Changing a minibinder against an anti-sigma factor antagonist

The target is an anti-sigma factor antagonist from Micromonosporaceae, or possibly one domain of it.

Target sequence: MTLTTAVREWQLEVTATARPEGIRLRGEADIFTLPTLEIALEMLVGRANDATVDLRELTFIDVIGLRALARAAIHLRSRGRCLRLSGASRQIRRVLGLLGWAELFEFPC

Starting binder, 71 residues: MRRSAARFFDPRSRERYRRYSRDFWEMLDDEELLRKLLGAFMALEEGDPESVEETFRKFDELFRAYRRRRR

Folding the sequences together gives this model.
């Protein structure tokens, strides 16, 4: 496990979900884990269905992670589909609003 | 695409970024300053190694200004 001690707290786990269709993010979505997040989002967008990104197990996200989500939402929107953010905190929704990206998502209860 | 300078952060720079990115969420009560911070974070994604230091100096200035305003 020598490699895991060098990574510390910058892990992101992505799990596929089926009902609703989407992915669940666990851990930290930031500039350091962006490659993992982008690959998962590209696969999700490639299915061209309405999709949900579940944030309930996400412990941290930075602006770069939010931008990746926004880009995926734009991609789905161009296909007539929507991206839902489940478990988005009030602070996340506020920052998305300030960036002009809140309208790109649906925020289910 | 791969314009993020974070891949080249040395350990100290990675820890500085972690602190900035977390402190950001604690200052959502100052919208003017928050918007400047958002711009700085976006510049990091697009910057080269030289611009990282410039952006970190920007972060230091913005957080210092925030702390002064709260007094």
């Amino acid at each position: 496990m020598t490699l895991t001690t060098a990574v510390r707290e910058w892990q992101l786990e992505v799990t596929a979900t089926a009902r609703p269709e989407g992915i669940r993010l666990r851990g930290e979505a930031d500039i350091f884990t962006l490659p993992t997040l982008e690959i998962a989002l590209e696969m999700l967008v490639g299915r061209a269905n309405d999709a949900t990104v579940d944030l309930r197990e996400l412990t941290f996200i930075d602006v770069i992670g939010l931008r990746a989500l926004a880009r995926a939402a734009i991609h789905l929107r161009s296909r007539g589909r929507c991206l839902r953010l489940s478990g988005a905190s009030r602070q996340i929704r506020r920052v998305l609003g300030l960036l002009g990206w809140a309208e790109l998502f649906e925020f289910p209860c | 695409m791969r314009r993020s300078a974070a891949r080249f952060f040395d350990p100290r720079s990675r820890e500085r970024y972690r602190r900035y990115s977390r402190d950001f969420w604690e200052m959502l009560d100052d919208e003017e300053l928050l918007r400047k911070l958002l711009g700085a974070f976006m510049a990091l994604e697009e910057g080269d190694p030289e611009s990282v230091e410039e952006t970190f100096r920007k972060f230091d200035e913005l957080f210092r200004a925030y702390r002064r305003r709260r007094r």

The target's site combines hydrophobic residues, including Ile31, Phe32, Phe60, Val63, Val95 and Leu99, with charged ones such as Glu28, Asp62, Arg67 and Arg71. All structures and binding effects here come from computation, not experiment. Each mutant changes binder residues in the running best, initially the starting design, and is compared with it.

What are methionine in place of Arg22 and phenylalanine in place of Trp25 likely to do to binding?

Prediction: Likely diminish it. Met22 gives up a salt bridge to the target's Glu28. Phe25 still packs against the target but cannot donate tryptophan's hydrogen bond to the Ile61 backbone. Either loss could be responsible.

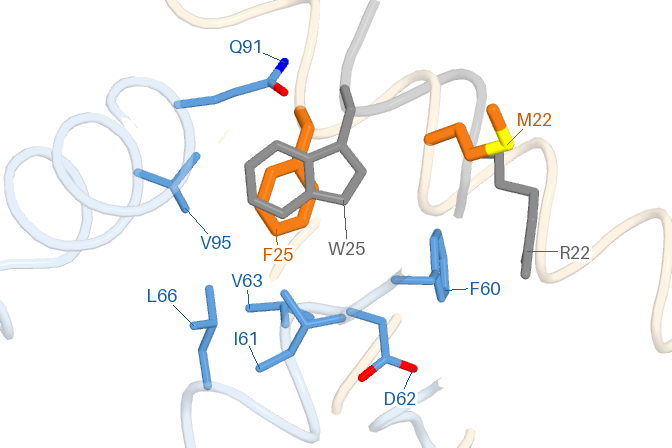
Phe25 and Met22 near target Phe60, Ile61 and Val95, with old side chains gray, new ones orange and target residues blue. Dashes in these pictures mark polar contacts in a single prediction; the text goes by what most predictions agree on, which may be fewer bonds.

True or false: tryptophan in place of both Arg18 and Leu28, with phenylalanine in place of Glu45, would boost affinity.

Prediction: False; affinity stays about level. Phe45 trades salt bridges to the target's Arg67 and Arg71 for packing on Val63 and Arg67, while Trp18 hydrogen-bonds to Asp30. The binder shifts, and its Ala6 and Phe9 lose their contacts. Gains and losses may cancel.

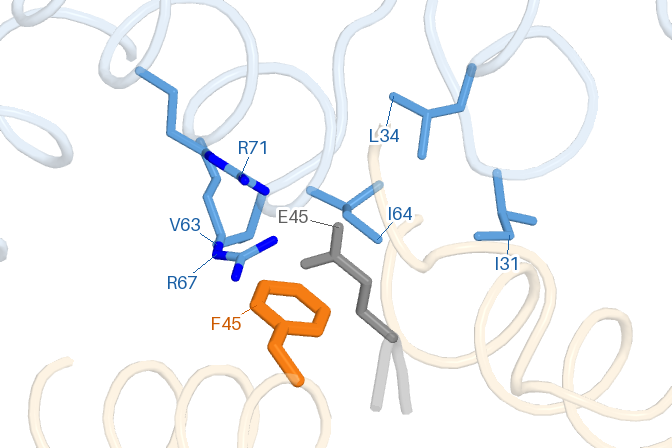
Phe45 in place of glutamate, near target Val63, Ile64 and Arg67.

If you tried glutamine in place of Arg14, lysine in place of Arg18 and valine in place of Glu45, what would you anticipate?

Prediction: A decline in binding. Lys18 gains a salt bridge to the target's Glu28, but both it and Gln14 leave Trp10. Val45 cannot pair with the target's arginines, a plausible cost.

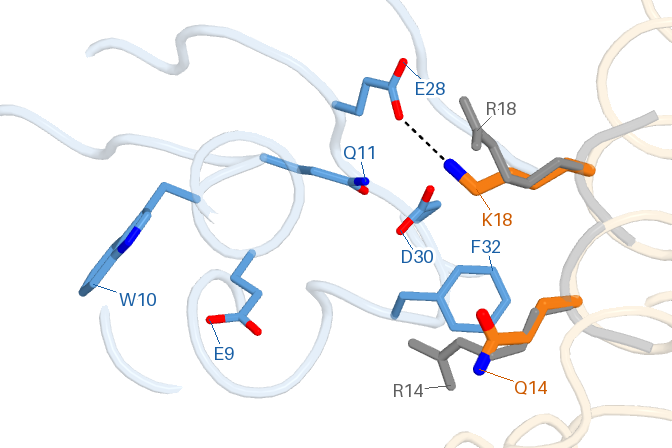
Lys18 and Gln14 near target Trp10, Glu28 and Phe32.

What are serine in place of Met1 and tyrosine in place of Trp25 likely to do to binding?

Prediction: Likely enhance it, and this mutant becomes the running best. Tyr25 loses tryptophan's contact with the target's Leu66 and Ile92 but keeps Phe60, Gln91, Val95 and the hydrogen bond to the Ile61 backbone. A smaller ring that still donates a hydrogen bond may fit better. Ser1 has no steady contact here, though its contribution cannot be excluded.

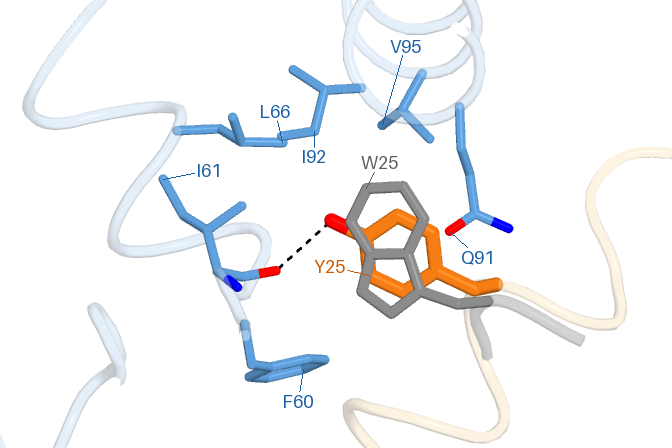
Tyr25 in place of tryptophan, near target Phe60, Ile61, Gln91 and Val95.

True or false: lysine in place of both Arg7 and Arg70 would raise affinity.

Prediction: False; affinity is about the same. Both changes preserve charge, and neither position steadily touches the target before or after.

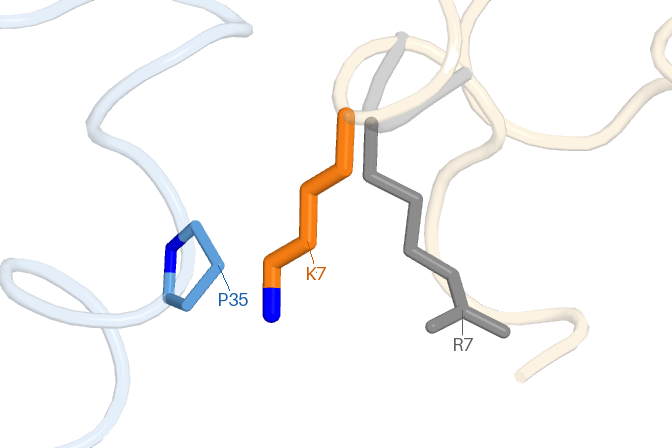
Lys7 in place of arginine, with target Pro35.

What would you expect from glycine in place of Ala6, methionine in place of Leu38 and leucine in place of Met42?

Prediction: Weaker binding. On the binder's second helix, Met38 adds contact with the target's Leu99 and Trp101, and Leu42 with Val63. But Gly6 lacks the methyl group that rested on Ile31 and Phe32, and may also loosen the binder's opening loop.

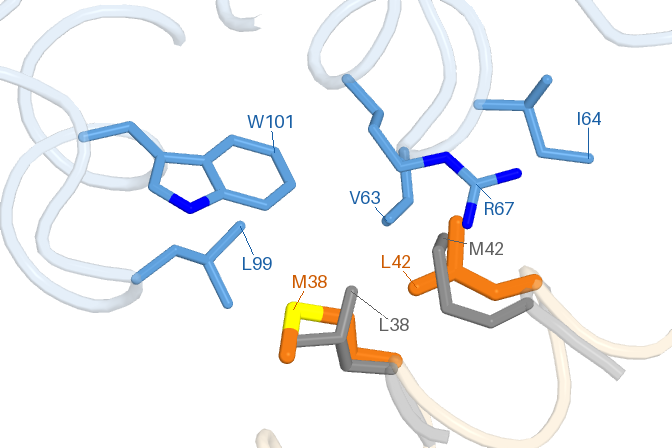
Met38 and Leu42 near target Val63, Arg67, Leu99 and Trp101.

How are lysine in place of Arg18 and methionine in place of Glu45 likely to affect binding?

Prediction: Likely diminish it greatly. Lys18 keeps the salt bridge to the target's Glu28 that arginine makes in the running best. Met45 adds packing on Ile31 but forfeits the bridge to Arg67, which looks the more probable cost.

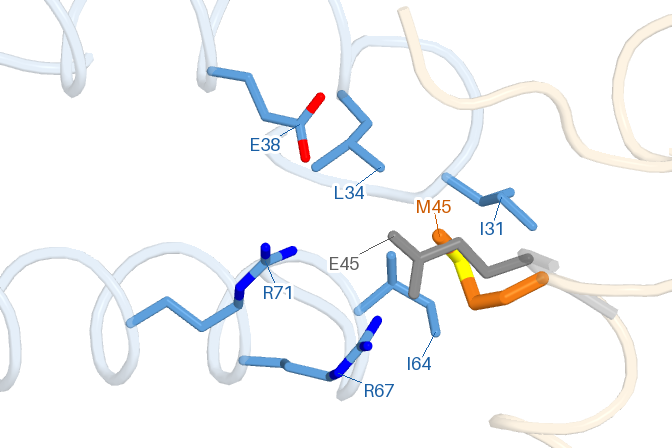
Met45 in place of glutamate, near target Ile31, Leu34, Ile64 and Arg67.

True or false: asparagine in place of Arg2, with lysine in place of both Arg18 and Arg70, would strengthen binding.

Prediction: False; affinity goes down. Asn2 only grazes the target, Lys70 stays clear, and Lys18 keeps the bridge to the target's Glu28 while adding Trp10 and Phe32. These contacts do not explain the decline.

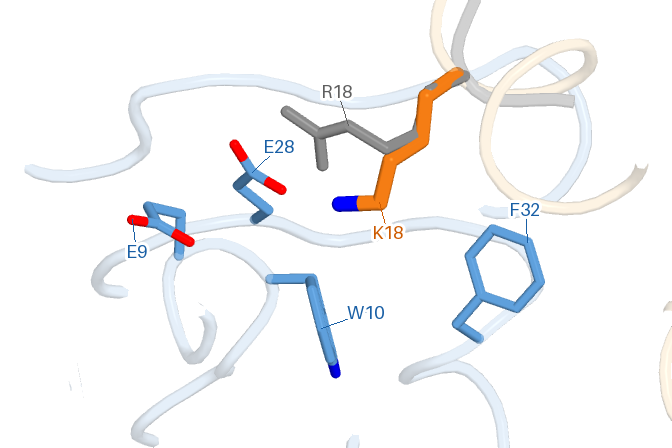
Lys18 in place of arginine, near target Trp10, Glu28 and Phe32.

If you tried glycine in place of Ala6, lysine in place of Arg18 and leucine in place of Met42, what would follow?

Prediction: A decline in binding. Lys18 pairs with the target's Glu28 and Asp30, and Leu42 reaches Val63. However, Gly6 again loses Ile31 and Phe32, and the binder's Leu28 slips off Val95 and Leu98. The lost hydrophobic packing may outweigh the gains.

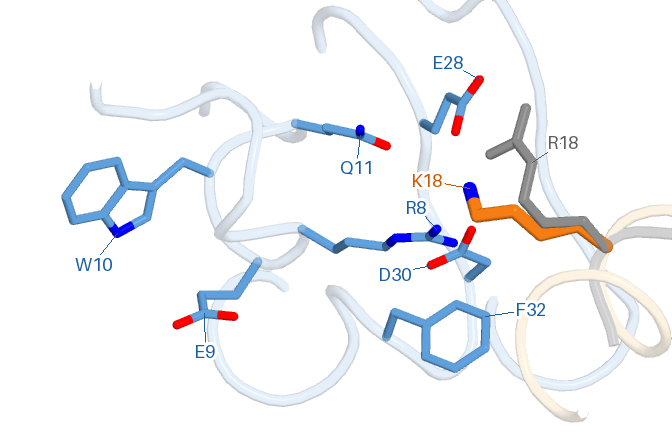
Lys18 in place of arginine, near target Glu28, Asp30 and Phe32.

What are histidine in place of Tyr17 and aspartate in place of Glu46 likely to do to binding?

Prediction: Likely reduce it. Tyr17, on the first helix, covers the target's Ile31 and Phe32 and hydrogen-bonds to Asp62. The shorter His17 loses Phe32 and Asp62, and the binder's Ala6 and Phe9 also leave Phe32. A new salt bridge from Asp46 to the target's Arg67 apparently cannot compensate.

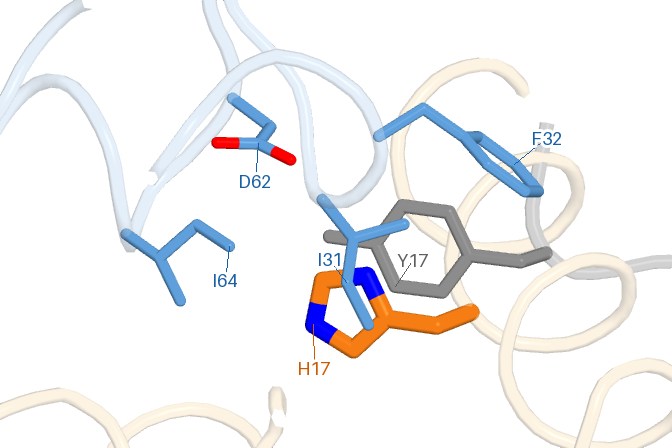
His17 in place of tyrosine, near target Ile31, Phe32 and Asp62.

True or false: asparagine in place of Ser4 and glutamate in place of Arg7 would boost affinity.

Prediction: False; affinity stays roughly level. Asn4 turns a glancing contact into a hydrogen bond to the target's Ile31 backbone, perhaps worth little where water competes. Position 7 remains without steady contact.

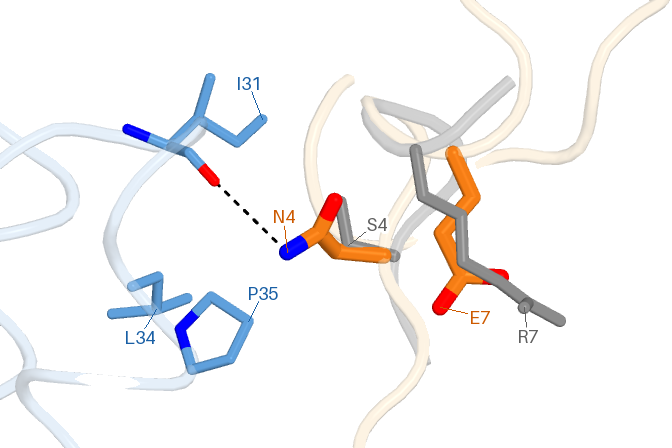
Asn4 and Glu7 near target Ile31, Leu34 and Pro35.

What would you anticipate from methionine in place of Leu38, leucine in place of Met42 and alanine in place of Asp60?

Prediction: Essentially no change in binding. Position 38 moves from the target's Val63 to Leu99, while Leu42 takes up Val63 and keeps Arg67. Ala60 makes no steady contact. The same pair at 38 and 42 fared worse alongside Gly6, which casts further suspicion on that glycine.

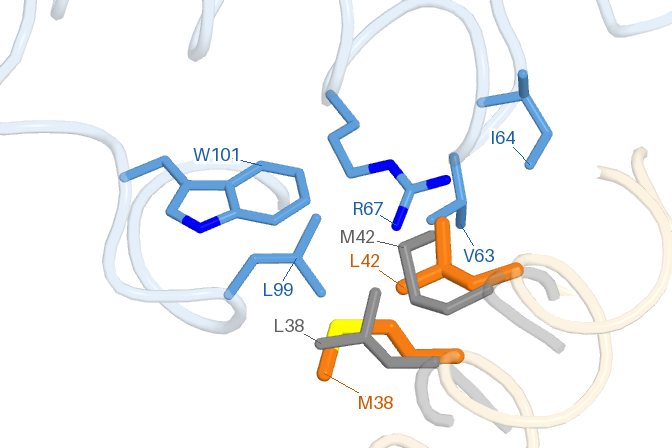
Met38 and Leu42 near target Val63, Arg67 and Leu99.

What are methionine in place of Leu38, leucine in place of Met42 and lysine in place of Pro49 likely to do?

Prediction: Likely enhance binding, and all three changes enter the running best. Met38 and Leu42 pack as in the previous mutant, and the binder's Glu45 regains its salt bridge to the target's Arg71. The two mutants differ only at positions 49 and 60, neither in steady contact with the target. The benefit may therefore be indirect, perhaps through how Lys49 shapes the third helix.

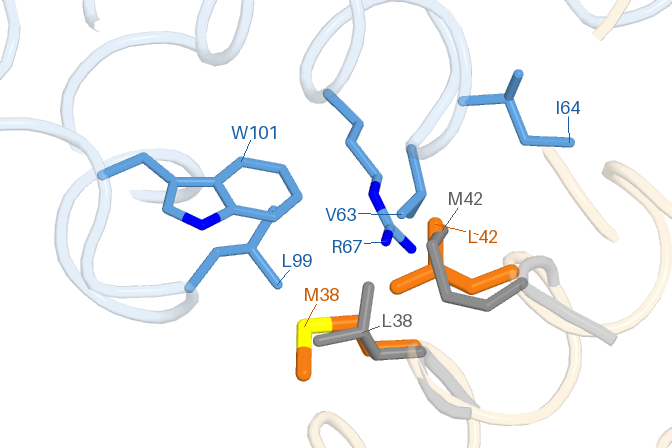
Leu42 and Met38 near target Val63, Arg67 and Leu99.

True or false: lysine in place of Arg18, glutamine in place of Lys36 and leucine in place of Phe56 would increase affinity.

Prediction: False; affinity falls. Lys18 leaves the target's Glu9, keeps Glu28 and adds Asp30 and Phe32, which offers no clear explanation. Positions 36 and 56 have no steady target contact, though shrinking Phe56 could disturb the binder's fold.

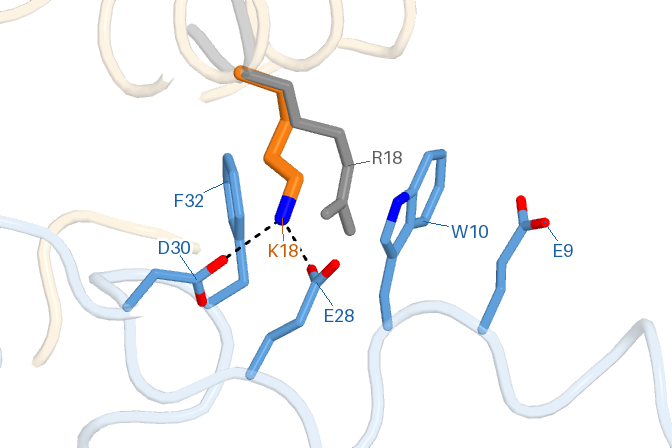
Lys18 in place of arginine, near target Glu9, Glu28, Asp30 and Phe32.

If you tried aspartate in place of Tyr25, isoleucine in place of Met38 and glutamine in place of Glu45, what would you expect?

Prediction: A steep decline in binding. Asp25 puts a charge in a largely hydrophobic patch and loses the target's Phe60, Val95 and the Ile61 hydrogen bond. Gln45 has a hydrogen bond to Arg67 but no salt bridges. Both changes probably hurt, while Ile38 keeps Leu99 and adds Val63.

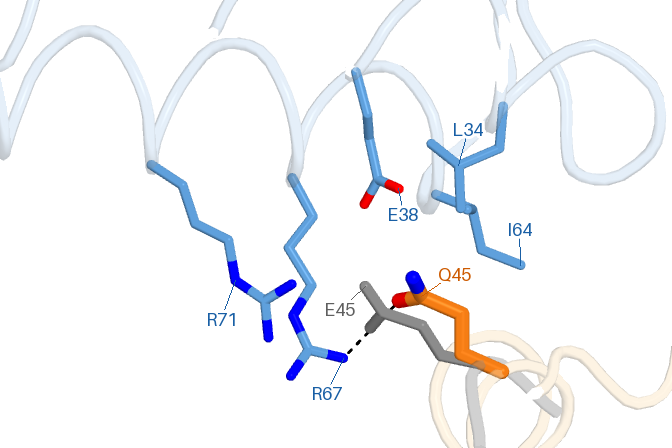
Gln45 in place of glutamate, near target Ile64, Arg67 and Arg71.

What are leucine in place of Phe9 and histidine in place of Arg18 likely to do to binding?

Prediction: Likely diminish it sharply. Leu9 still meets the target's Phe32, but without an aromatic ring. His18, shorter and mostly uncharged, rests on Trp10 and loses the Glu28 salt bridge. The binder's Glu45 also loses Arg71. The changes may share the blame.

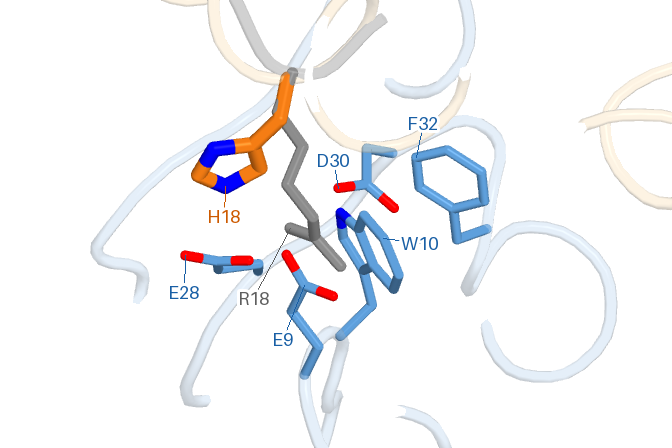
His18 in place of arginine, near target Glu9, Trp10 and Glu28.

The best design overall carries Ser1, Tyr25, Met38, Leu42 and Lys49. It is predicted to bind far better than the start, with a confidently modelled interface in which Ser1 now hydrogen-bonds to the target's Glu38.

Final sequence: SRRSAARFFDPRSRERYRRYSRDFYEMLDDEELLRKLMGAFLALEEGDKESVEETFRKFDELFRAYRRRRR

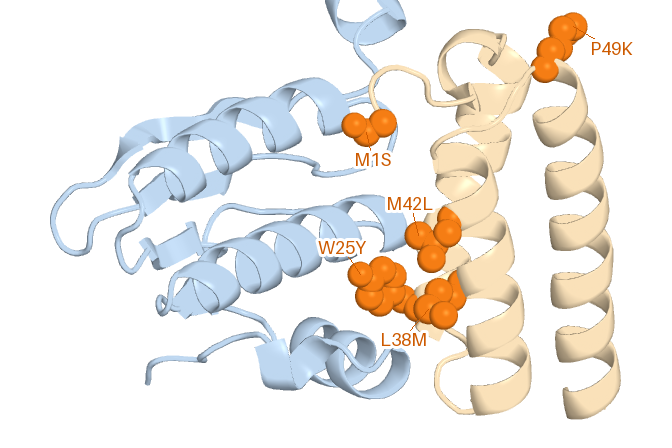
The final complex, with the target pale blue, the binder pale orange and side chains that differ from the start as orange spheres.

The predictions favor a binder that covers this target's hydrophobic patches and pairs with the charges beside them. Binder position 25 suits an aromatic hydrogen-bond donor, preferably tyrosine, against the target's Phe60, Val95 and Ile61 backbone. The binder's Ala6, Phe9 and Tyr17 cover the target's Ile31 and Phe32 region, with the tyrosine also bonding to Asp62. Hydrophobic side chains at binder positions 24, 28, 34, 38, 41 and 42 cover the target's Val63, Val95, Leu98 and Leu99.

For the charges, the predictions favor binder arginines at 18 and 22 facing the target's Glu28, and glutamate at 45 facing Arg67 and Arg71, although a mutant with Trp18 and Phe45 holds level. They argue against glycine at 6, histidine at 17, lysine or histidine at 18, phenylalanine or aspartate at 25, and valine, methionine or glutamine at 45. Each of these appears only alongside other changes, so its individual cost remains an inference.